The target was an HTH cro/C1-type domain-containing protein: MDISEDTFIVNLGIHVRQIREKKGLSQQDLADDCGITQNQVGRIERAEINTTVKTLVRIANALDVEPKELLDFPLK

The starting binder was a nanobody, numbered sequentially along its chain: QVQLQESGGGLVQPGGSLRLSCAASGFTIDDRLWGWVRQAPGEGREWVSAIYLSAGITYYADSVKGRFTIARDNVKNTLYLLMDSLKSDDTAVYYCARALYYYVDNTGYVDYWGQGTQVTVSS

Computed backbone of the complex, before any changes:
């Protein structure tokens, strides 16, 4: 199975947004908790950047989820 | 309650054009994957076109590229499908749809379906 890199990044952004919204957090709230800017949170959710593993760990900590949960979206 | 209502279908001759509309109520179109799924007689459902406006993504199935155009009117909270150069193979029920994830070869992640509008291309 070949996984599309671009599709993966899009769905990662979608999944991060879904978790953030379930937790009742704004993009600014998440940014403050991660120590990154609201613009960077927005760009991740919109798949405008290929973010780093370090940033994903910060997001997981801020959302109070395990990092694997950020990747727990369907692959196909 | 979230609701999707399609309109604009009908009978058209080959080479003709139609504009489908999808009015959404109960939520804004701009923060999810939205698009059009069609189902021809005796066949499965397939994505025809979709947009994810937050990411600037527009998708068209190979069979409709260059003939169909998806568009959105933010003021009216409405999604459109402009269909030009219609062929008999385009005959189907067309559904407005919202999906949880971006997978254009799979309709299993659609969480809201419209009621469908019939498009018939007949000589």
């Amino acid at each position: 199975m070949d996984i599309s890199e671009d599709t993966f990044i899009v769905n990662l952004g979608i999944h991060v947004r879904q978790i953030r919204e379930k937790k009742g957090l704004s993009q600014q709230d998440l940014a403050d908790d991660c120590g990154i800017t609201q613009n960077q949170v927005g760009r991740i959710e919109r798949a405008e950047i290929n973010t780093t593993v370090k940033t994903l760990v910060r997001i997981a900590n801020a959302l109070d989820v395990e990092p694997k949960e950020l990747l727990d979206f369907p692959l196909k | 309650q979230v609701q999707l209502q399609e309109s604009g279908g009908g009978l058209v001759q080959p080479g003709g054009s139609l504009r489908l509309s999808c009015a959404a109520s109960g939520f804004t179109i701009d923060d999810r994957l939205w698009g059009w799924v069609r189902q021809a007689p005796g066949e499965g459902r397939e994505w025809v076109s979709a947009i994810y406006l937050s990411a600037g993504i527009t998708y068209y199935a190979d069979s409709v590229k260059g003939r169909f155009t998806i568009a959105r009117d933010n003021v009216k909270n409405t999604l459109y499908l402009l269909m030009d150069s219609l062929k008999s193979d385009d005959t189907a029920v067309y559904y407005c749809a919202r999906a949880l994830y971006y997978y254009v070869d799979n309709t299993g992640y659609v969480d809201y379906w419209g009621q469908g509008t019939q498009v018939t291309v007949s000589s």

Every structure and binding outcome described here came from computation, and none was measured in an experiment.

The first mutant changed binder Ala55 to Glu in CDR2 and Tyr101 to Thr in CDR3. Ala55 had rested on target Arg46, while Tyr101 had packed against target Asn11, Ile14, Phe73 and Pro74 and hydrogen-bonded to His15 and Gln18. The mutant was a poorer predicted binder than the starting design, which remained the baseline. It could not be placed reliably on the target. Threonine was probably too short to replace the ring, although Glu55 may have contributed.

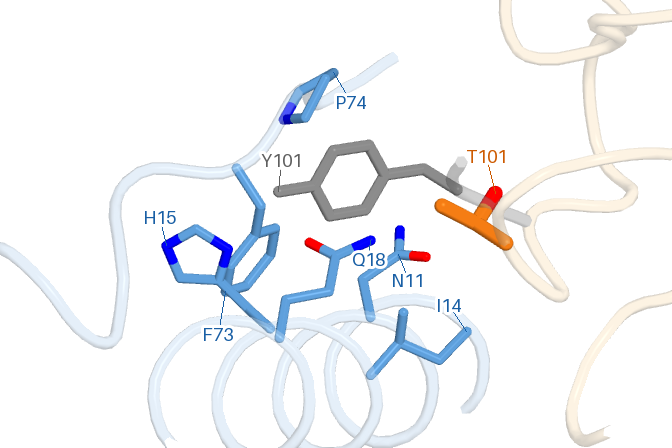
Binder Tyr101 (gray) to Thr (orange), with target Asn11, Ile14, His15, Gln18, Phe73 and Pro74 in blue. Dashes in these pictures mark polar contacts in a single prediction; the text goes by what most predictions agree on, which may be fewer bonds.

Next, Tyr103 to Phe and Tyr109 to Gly were combined in CDR3. Tyr103 had contacted target Thr7, Asn11, Pro74, Leu75 and Lys76, hydrogen-bonding to Asn11 and the backbone of Pro74 and Leu75. Tyr109 had lain against target Pro74 and Lys76, bonding to the latter's backbone. The predicted effect was negative, and the binding pose was uncertain. Lost hydrogen bonds or a loop loosened by glycine could have been responsible.

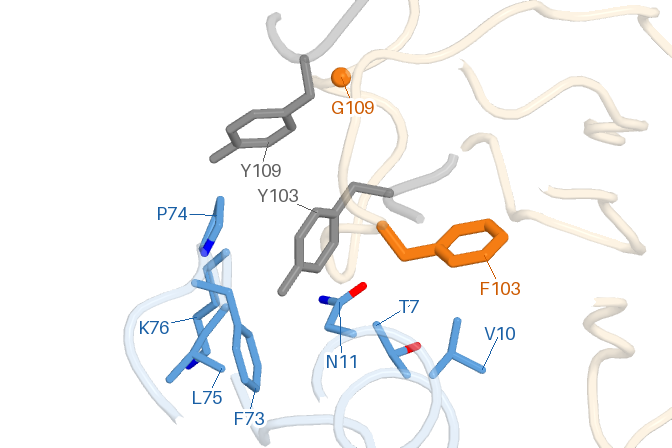
Binder Tyr103 to Phe and Tyr109 to Gly, near target Thr7, Asn11, Pro74 and Lys76.

Another CDR3 mutant paired Leu100 to Gly with Tyr103 to Thr. Leu100 had only grazed target Ile14 and Gln18, whereas Tyr103 had bridged the target's Asn11 helix and Pro74 loop. The modelled interface deteriorated sharply. No dependable pose emerged, perhaps because threonine could not span that gap while glycine made CDR3 more flexible.

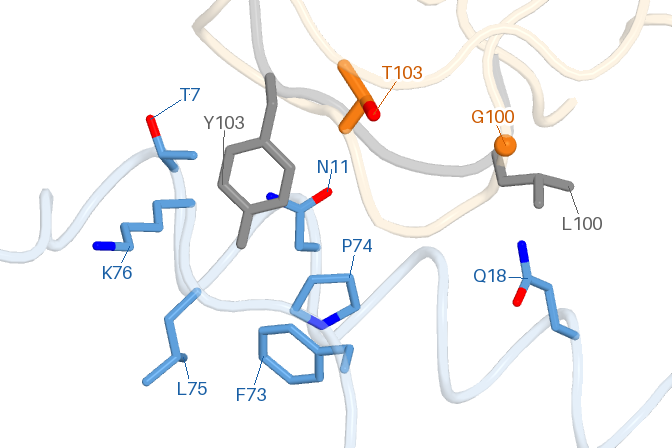
Binder Tyr103 to Thr and Leu100 to Gly, overlaid on the baseline pose, with target Asn11, Gln18 and Pro74.

Binder Tyr103 to Leu was then tested alone, replacing the ring that lay between target Thr7 and Asn11 and the Pro74 loop. The predicted effect was roughly neutral, and the baseline was kept. Leucine still touched target Pro74, Leu75 and Lys76 but gave up the helix contacts and hydrogen bonds. Binder Ala55 also lost target Arg46, and binder Tyr109 lost target Lys76. Hydrophobic packing on the loop may have sufficed here, though the contacts did not explain why the losses cost so little.

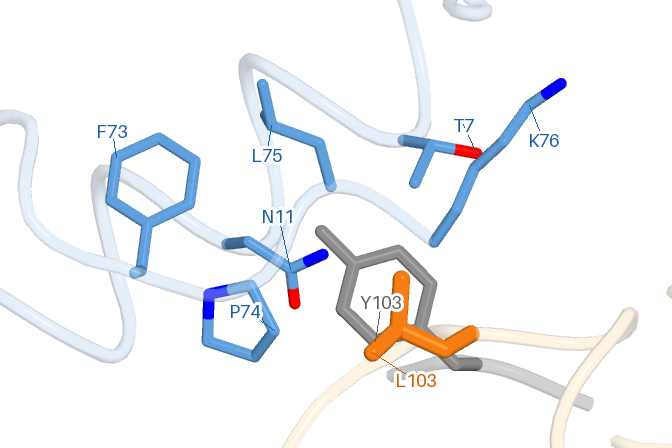
Binder Tyr103 to Leu, among target Thr7, Asn11, Pro74, Leu75 and Lys76.

Tyr52 to Trp in CDR2 came with Tyr102 to Gln in CDR3. Tyr52 had covered target Val10 and Ile14, and Tyr102 had touched Val10 and made a backbone hydrogen bond with target Asn11. The result was a poorer predicted binder with no well-defined pose. This hydrophobic stretch of helix may have been ill suited to the bulkier indole, the polar amide, or both.

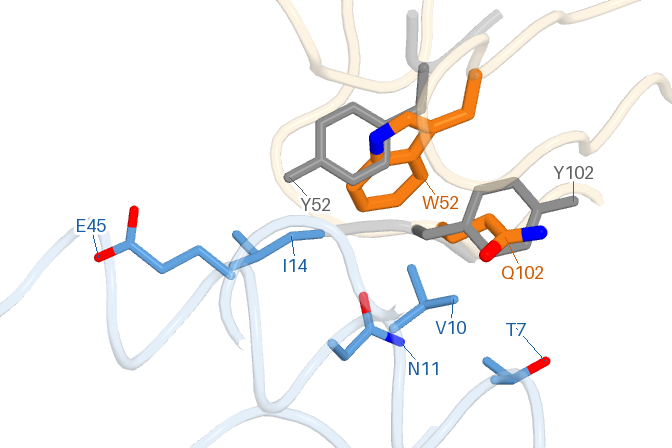
Binder Tyr52 to Trp and Tyr102 to Gln, beside target Val10, Asn11 and Ile14.

The binder substitutions Ser54 to Leu and Tyr102 to Phe altered a CDR2 contact with target Arg46 and the ring on target Val10. The modelled interface deteriorated, leaving the new contacts unresolved. Phenylalanine lacks only the hydroxyl of tyrosine, but even this conservative exchange could not be assumed harmless.

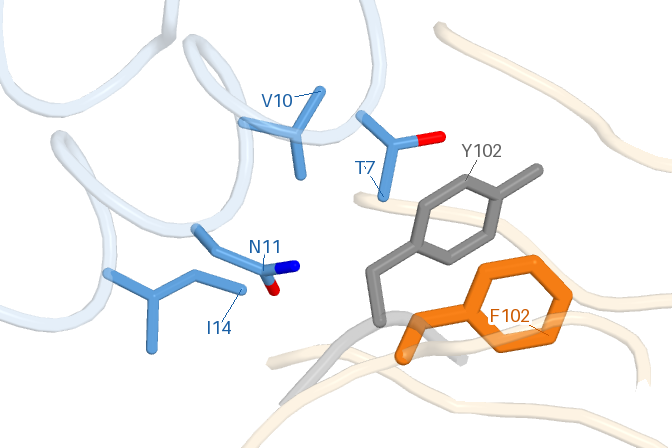
Binder Tyr102 to Phe, with target Thr7, Val10, Asn11 and Ile14.

A single substitution, binder Tyr109 to Trp, replaced the side chain that met target Pro74 and Lys76 and bonded to the Lys76 backbone. The mutant was a comparable predicted binder and was not carried forward. Tryptophan retained only the Pro74 contact, suggesting that tyrosine had gained little net benefit from reaching Lys76.

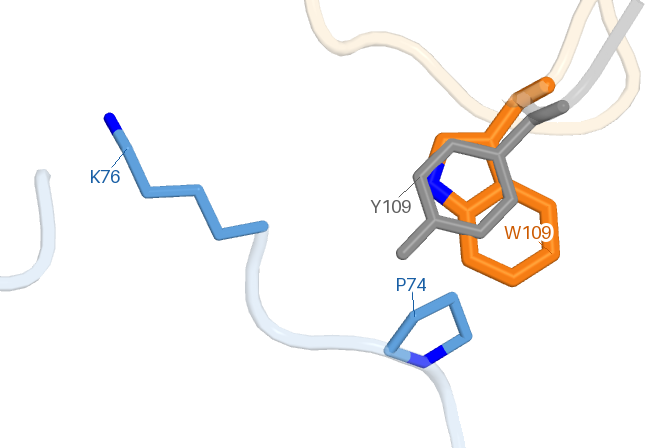
Binder Tyr109 to Trp, next to target Pro74 and Lys76.

Binder Ser54 to Glu and Tyr102 to Leu revisited the residues touching target Arg46 and Val10, respectively. Their predicted effect was negative. Glutamate might in principle pair with arginine, but no trustworthy pose supported such a salt bridge. Leucine may also have fitted the helix less well than a flat ring, although the pair did not separate these effects.

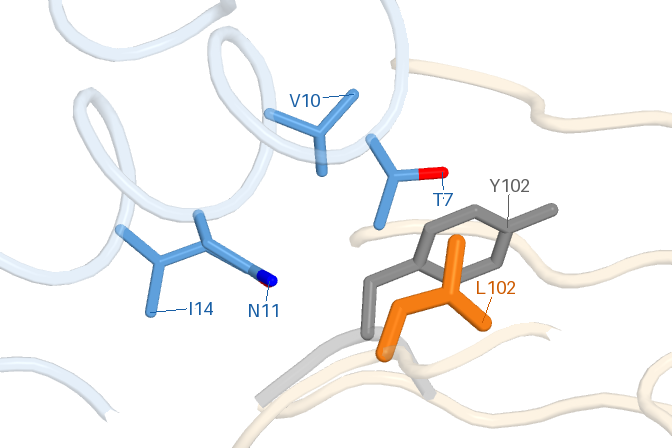
Binder Tyr102 to Leu, alongside target Thr7, Val10, Asn11 and Ile14.

In the following mutant, binder Ala55 to Thr changed a contact with target Arg46, and Tyr103 to Ile changed the bridge between target Asn11 and the Pro74 loop. This was a poorer predicted binder, and its placement was unclear. Since leucine had been tolerated at position 103, loss of the ring seemed an insufficient explanation. Branching close to the backbone, present in both new residues, may have been awkward.

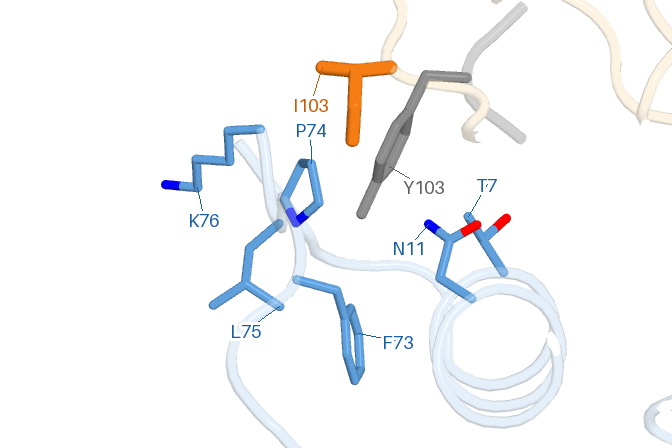
Binder Tyr103 to Ile, with target Thr7, Asn11, Pro74, Leu75 and Lys76.

Binder Ser54 to Arg was combined with Tyr101 to Asp. The serine had adjoined target Arg46, and the tyrosine had reached from the target's Ile14 helix to Phe73 and Pro74. The predicted effect was strongly negative, with no reliable pose. Plausible causes were repulsion between the arginines and the placement of a short, charged side chain against largely nonpolar neighbours.

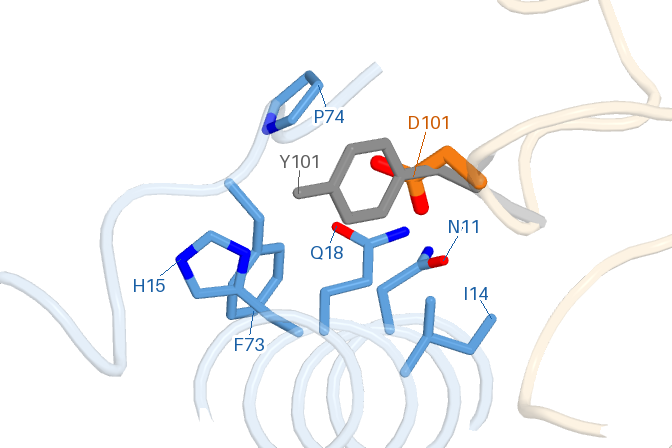
Binder Tyr101 to Asp, overlaid on the baseline pose, with target Ile14, His15, Gln18, Phe73 and Pro74.

Ala55 to Tyr and Leu100 to His introduced rings where the binder had rested on target Arg46 and brushed target Ile14 and Gln18, respectively. The modelled interface deteriorated, and the new side chains could not be located with confidence. Crowding at position 55 was one possibility, and added polarity at position 100 another.

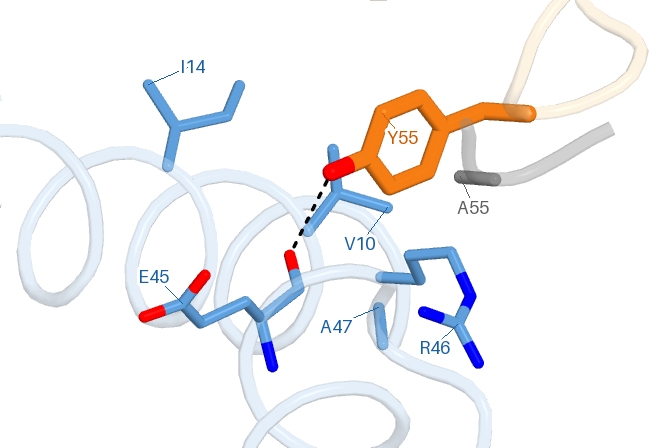
Binder Ala55 to Tyr, near target Val10, Ile14, Glu45, Arg46 and Ala47.

Arg32 to Leu in CDR1 accompanied Leu100 to Tyr in CDR3. Arg32 had made no consistent contact with the target, and Leu100 only a glancing one with target Ile14 and Gln18. A poorer predicted binder resulted, without a settled pose. The sparse original contacts offered no explanation.

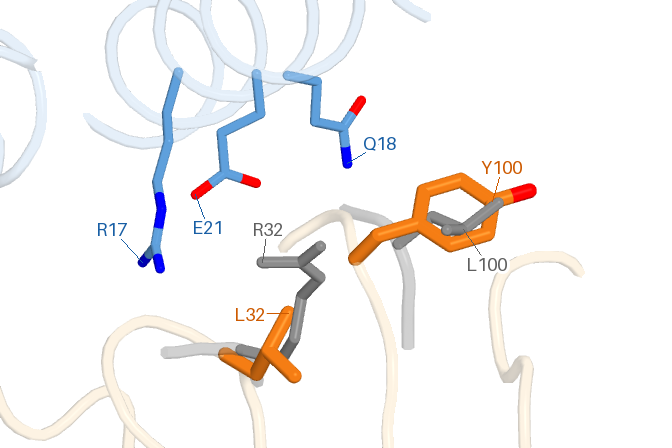
Binder Arg32 to Leu and Leu100 to Tyr, with target Arg17, Gln18 and Glu21.

Leu33 to Val in CDR1 was paired with Ser54 to Leu in CDR2. Leu33 had lacked a persistent target contact, while Ser54 had touched target Arg46. The modelled interface improved, and this mutant became the baseline. Val33 lightly touched target Ile14, and Leu54 lay against target Arg17 as well as Arg46. Leucine may have exploited the nonpolar stems of these arginines. However, it had also appeared in the poorer mutant containing Phe102, and neither substitution was tested alone.

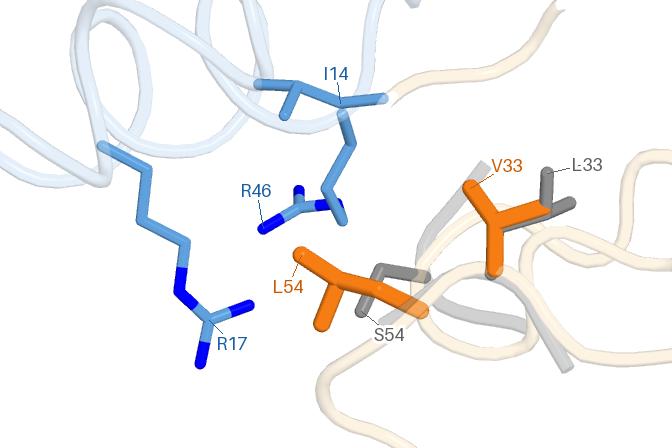
Binder Leu33 to Val and Ser54 to Leu, beside target Ile14, Arg17 and Arg46.

On this background, binder Tyr109 to Gln replaced the ring that contacted target Pro74 and Lys76 and bonded to the Lys76 backbone. The predicted effect was strongly positive, so Gln109 joined the baseline. Glutamine kept the Pro74 contact and the hydrogen bond but no longer packed against Lys76. A slender, flexible polar side chain may have suited the end of the target chain better than a bulky ring, though the contacts alone did not account for so large a gain.

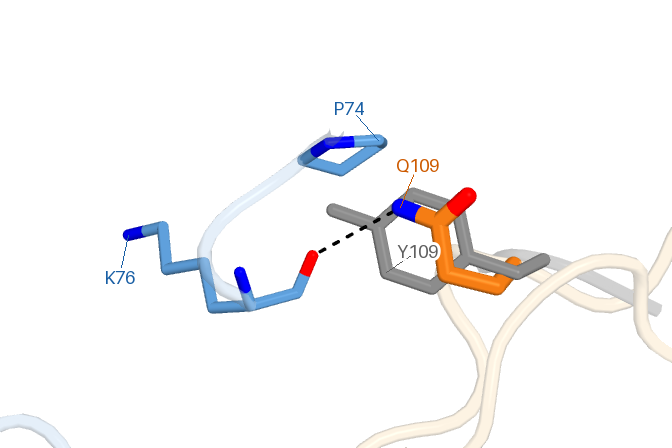
Binder Tyr109 to Gln, with target Pro74 and Lys76.

Binder Tyr103 to Phe was next made by itself. In this baseline, the tyrosine touched target Thr7, Asn11, Pro74, Leu75 and Lys76 and hydrogen-bonded to Asn11 and the Pro74 backbone. The mutant was a far poorer predicted binder. Phenylalanine preserved the packing without those bonds, and binder Gln109 lost its bond to target Lys76, although binder Leu54 and Ala55 gained contact with target Arg46. The polar losses may have mattered in this setting, but the earlier tolerance of leucine argued against a general need for the hydroxyl.

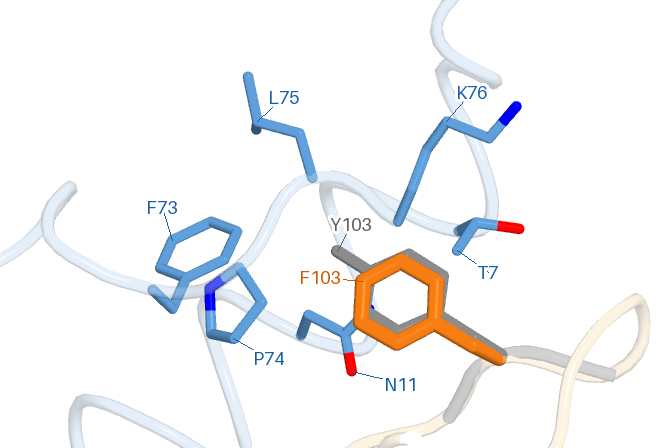
Binder Tyr103 to Phe, among target Thr7, Asn11, Pro74, Leu75 and Lys76.

Binder Tyr101 to Asn replaced a side chain that nestled among target Asn11, Ile14, His15, Phe73 and Pro74 and hydrogen-bonded to His15 and Gln18. The modelled interface deteriorated greatly, and no convincing pose remained. Asparagine can form hydrogen bonds, but it probably lacked the reach and surface to engage helix and loop together, as did threonine and aspartate. Here the effect could be assigned to position 101 alone.

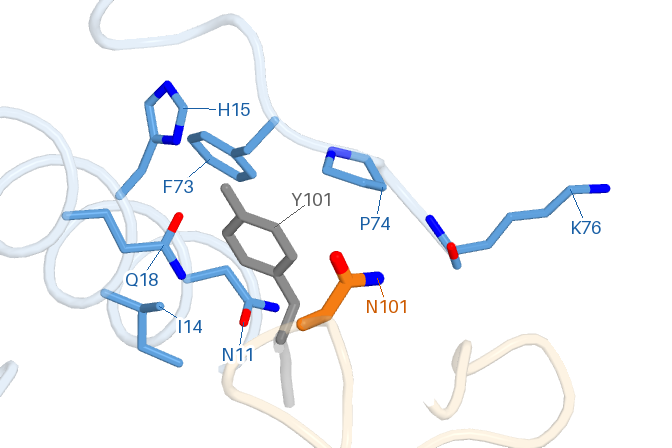
Binder Tyr101 to Asn, overlaid on the baseline pose, with target Ile14, His15, Gln18, Phe73 and Pro74.

Binder Gln109 to Met exchanged the residue that touched target Pro74 and bonded to the Lys76 backbone for a nonpolar one of similar length. The predicted effect was strongly negative. Methionine kept the Pro74 contact but made no hydrogen bond, suggesting that glutamine's advantage involved its polarity as well as its slim shape.

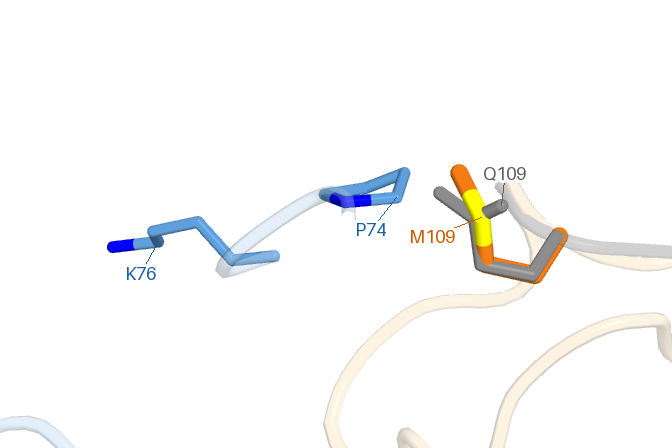
Binder Gln109 to Met, beside target Pro74 and Lys76.

Trp34 to Met in CDR1 was combined with Tyr103 to Phe in CDR3. Trp34 had no regular target contact, while Tyr103 packed between helix and loop, bonding to target Asn11 and the Pro74 backbone. This mutant was a better predicted binder and became the baseline. Phe103 again kept only the packing, and Met34 did not engage the target. Elsewhere, binder Asp31 gained packing against target Arg17, binder Leu54 reached target Glu45, and binder Tyr52 bonded to the Glu45 backbone. Binder Ile57 lost target Val10, and binder Gln109 lost its hydrogen bond. Because Phe103 alone had been strongly unfavorable in the same baseline, the difference was attributable to Met34, which may have acted indirectly by repositioning the binder's loops.

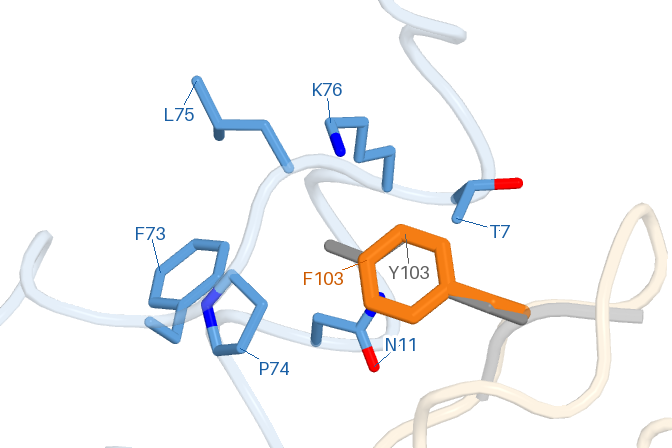
Binder Tyr103 to Phe, near target Thr7, Asn11, Phe73, Pro74, Leu75 and Lys76.

Binder Tyr102 to His was made together with Gln109 to Val. Tyr102 had leaned on target Val10 with a backbone hydrogen bond to Asn11, and Gln109 had touched target Pro74. The modelled interface deteriorated severely, and the baseline stood. His102 preserved the tyrosine's contacts, whereas Val109 no longer held contact with the target. Valine was perhaps too short, although a cost from the smaller, more polar histidine could not be excluded.

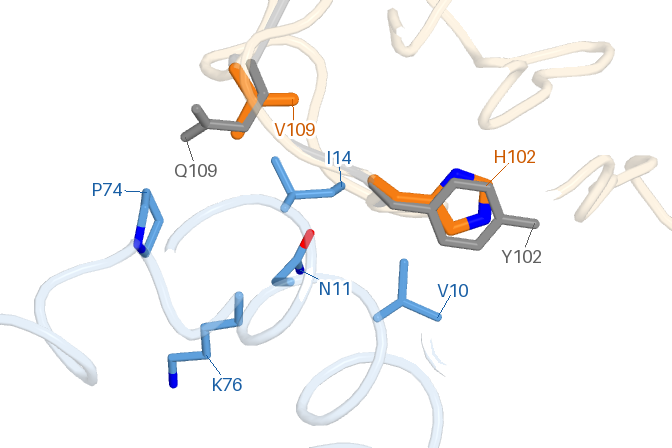
Binder Tyr102 to His and Gln109 to Val, with target Val10, Asn11, Pro74 and Lys76.

The best design overall carried Leu33 to Val, Trp34 to Met, Ser54 to Leu, Tyr103 to Phe and Tyr109 to Gln. It was a far better predicted binder than the starting nanobody, and its interface was modelled with confidence.

Its sequence was: QVQLQESGGGLVQPGGSLRLSCAASGFTIDDRVMGWVRQAPGEGREWVSAIYLLAGITYYADSVKGRFTIARDNVKNTLYLLMDSLKSDDTAVYYCARALYYFVDNTGQVDYWGQGTQVTVSS

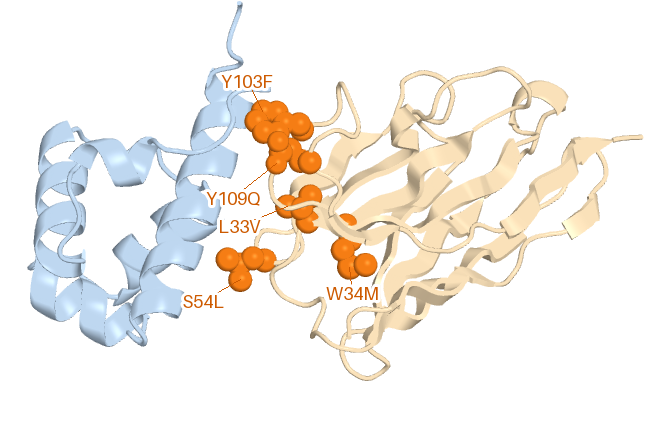
The whole final complex, with the target in pale blue, the binder in pale orange and side chains differing from the start as orange spheres.

The predictions favored a binder whose CDR3 engaged both the target helix from Thr7 through Gln18 and the target loop from Phe73 through Lys76. Binder position 101 called for tyrosine, which combined broad packing with hydrogen bonds to target His15 and Gln18. Position 103 suited a large side chain able to pack against the loop: tyrosine served, leucine was tolerated in the starting design, and phenylalanine was favored only alongside Met34. At position 109, slender, polar glutamine was preferred to aromatic residues or methionine, even though its hydrogen bond did not persist in the best design.

Around this core, the favored binder kept Tyr52 and Tyr102 against target Val10, a salt bridge from its Asp31 to target Arg17, and a small Ala55 beside target Arg46. Its Leu54, introduced with Val33, lay along target Arg17, Glu45 and Arg46. These preferences were less certain, because none was tested by a single substitution. The predictions most clearly discouraged short polar or charged residues at binder position 101, and mutants with glycine or valine at 109, threonine or isoleucine at 103, or a replacement for Leu100 or Tyr102 were all poorer predicted binders in the pairs examined.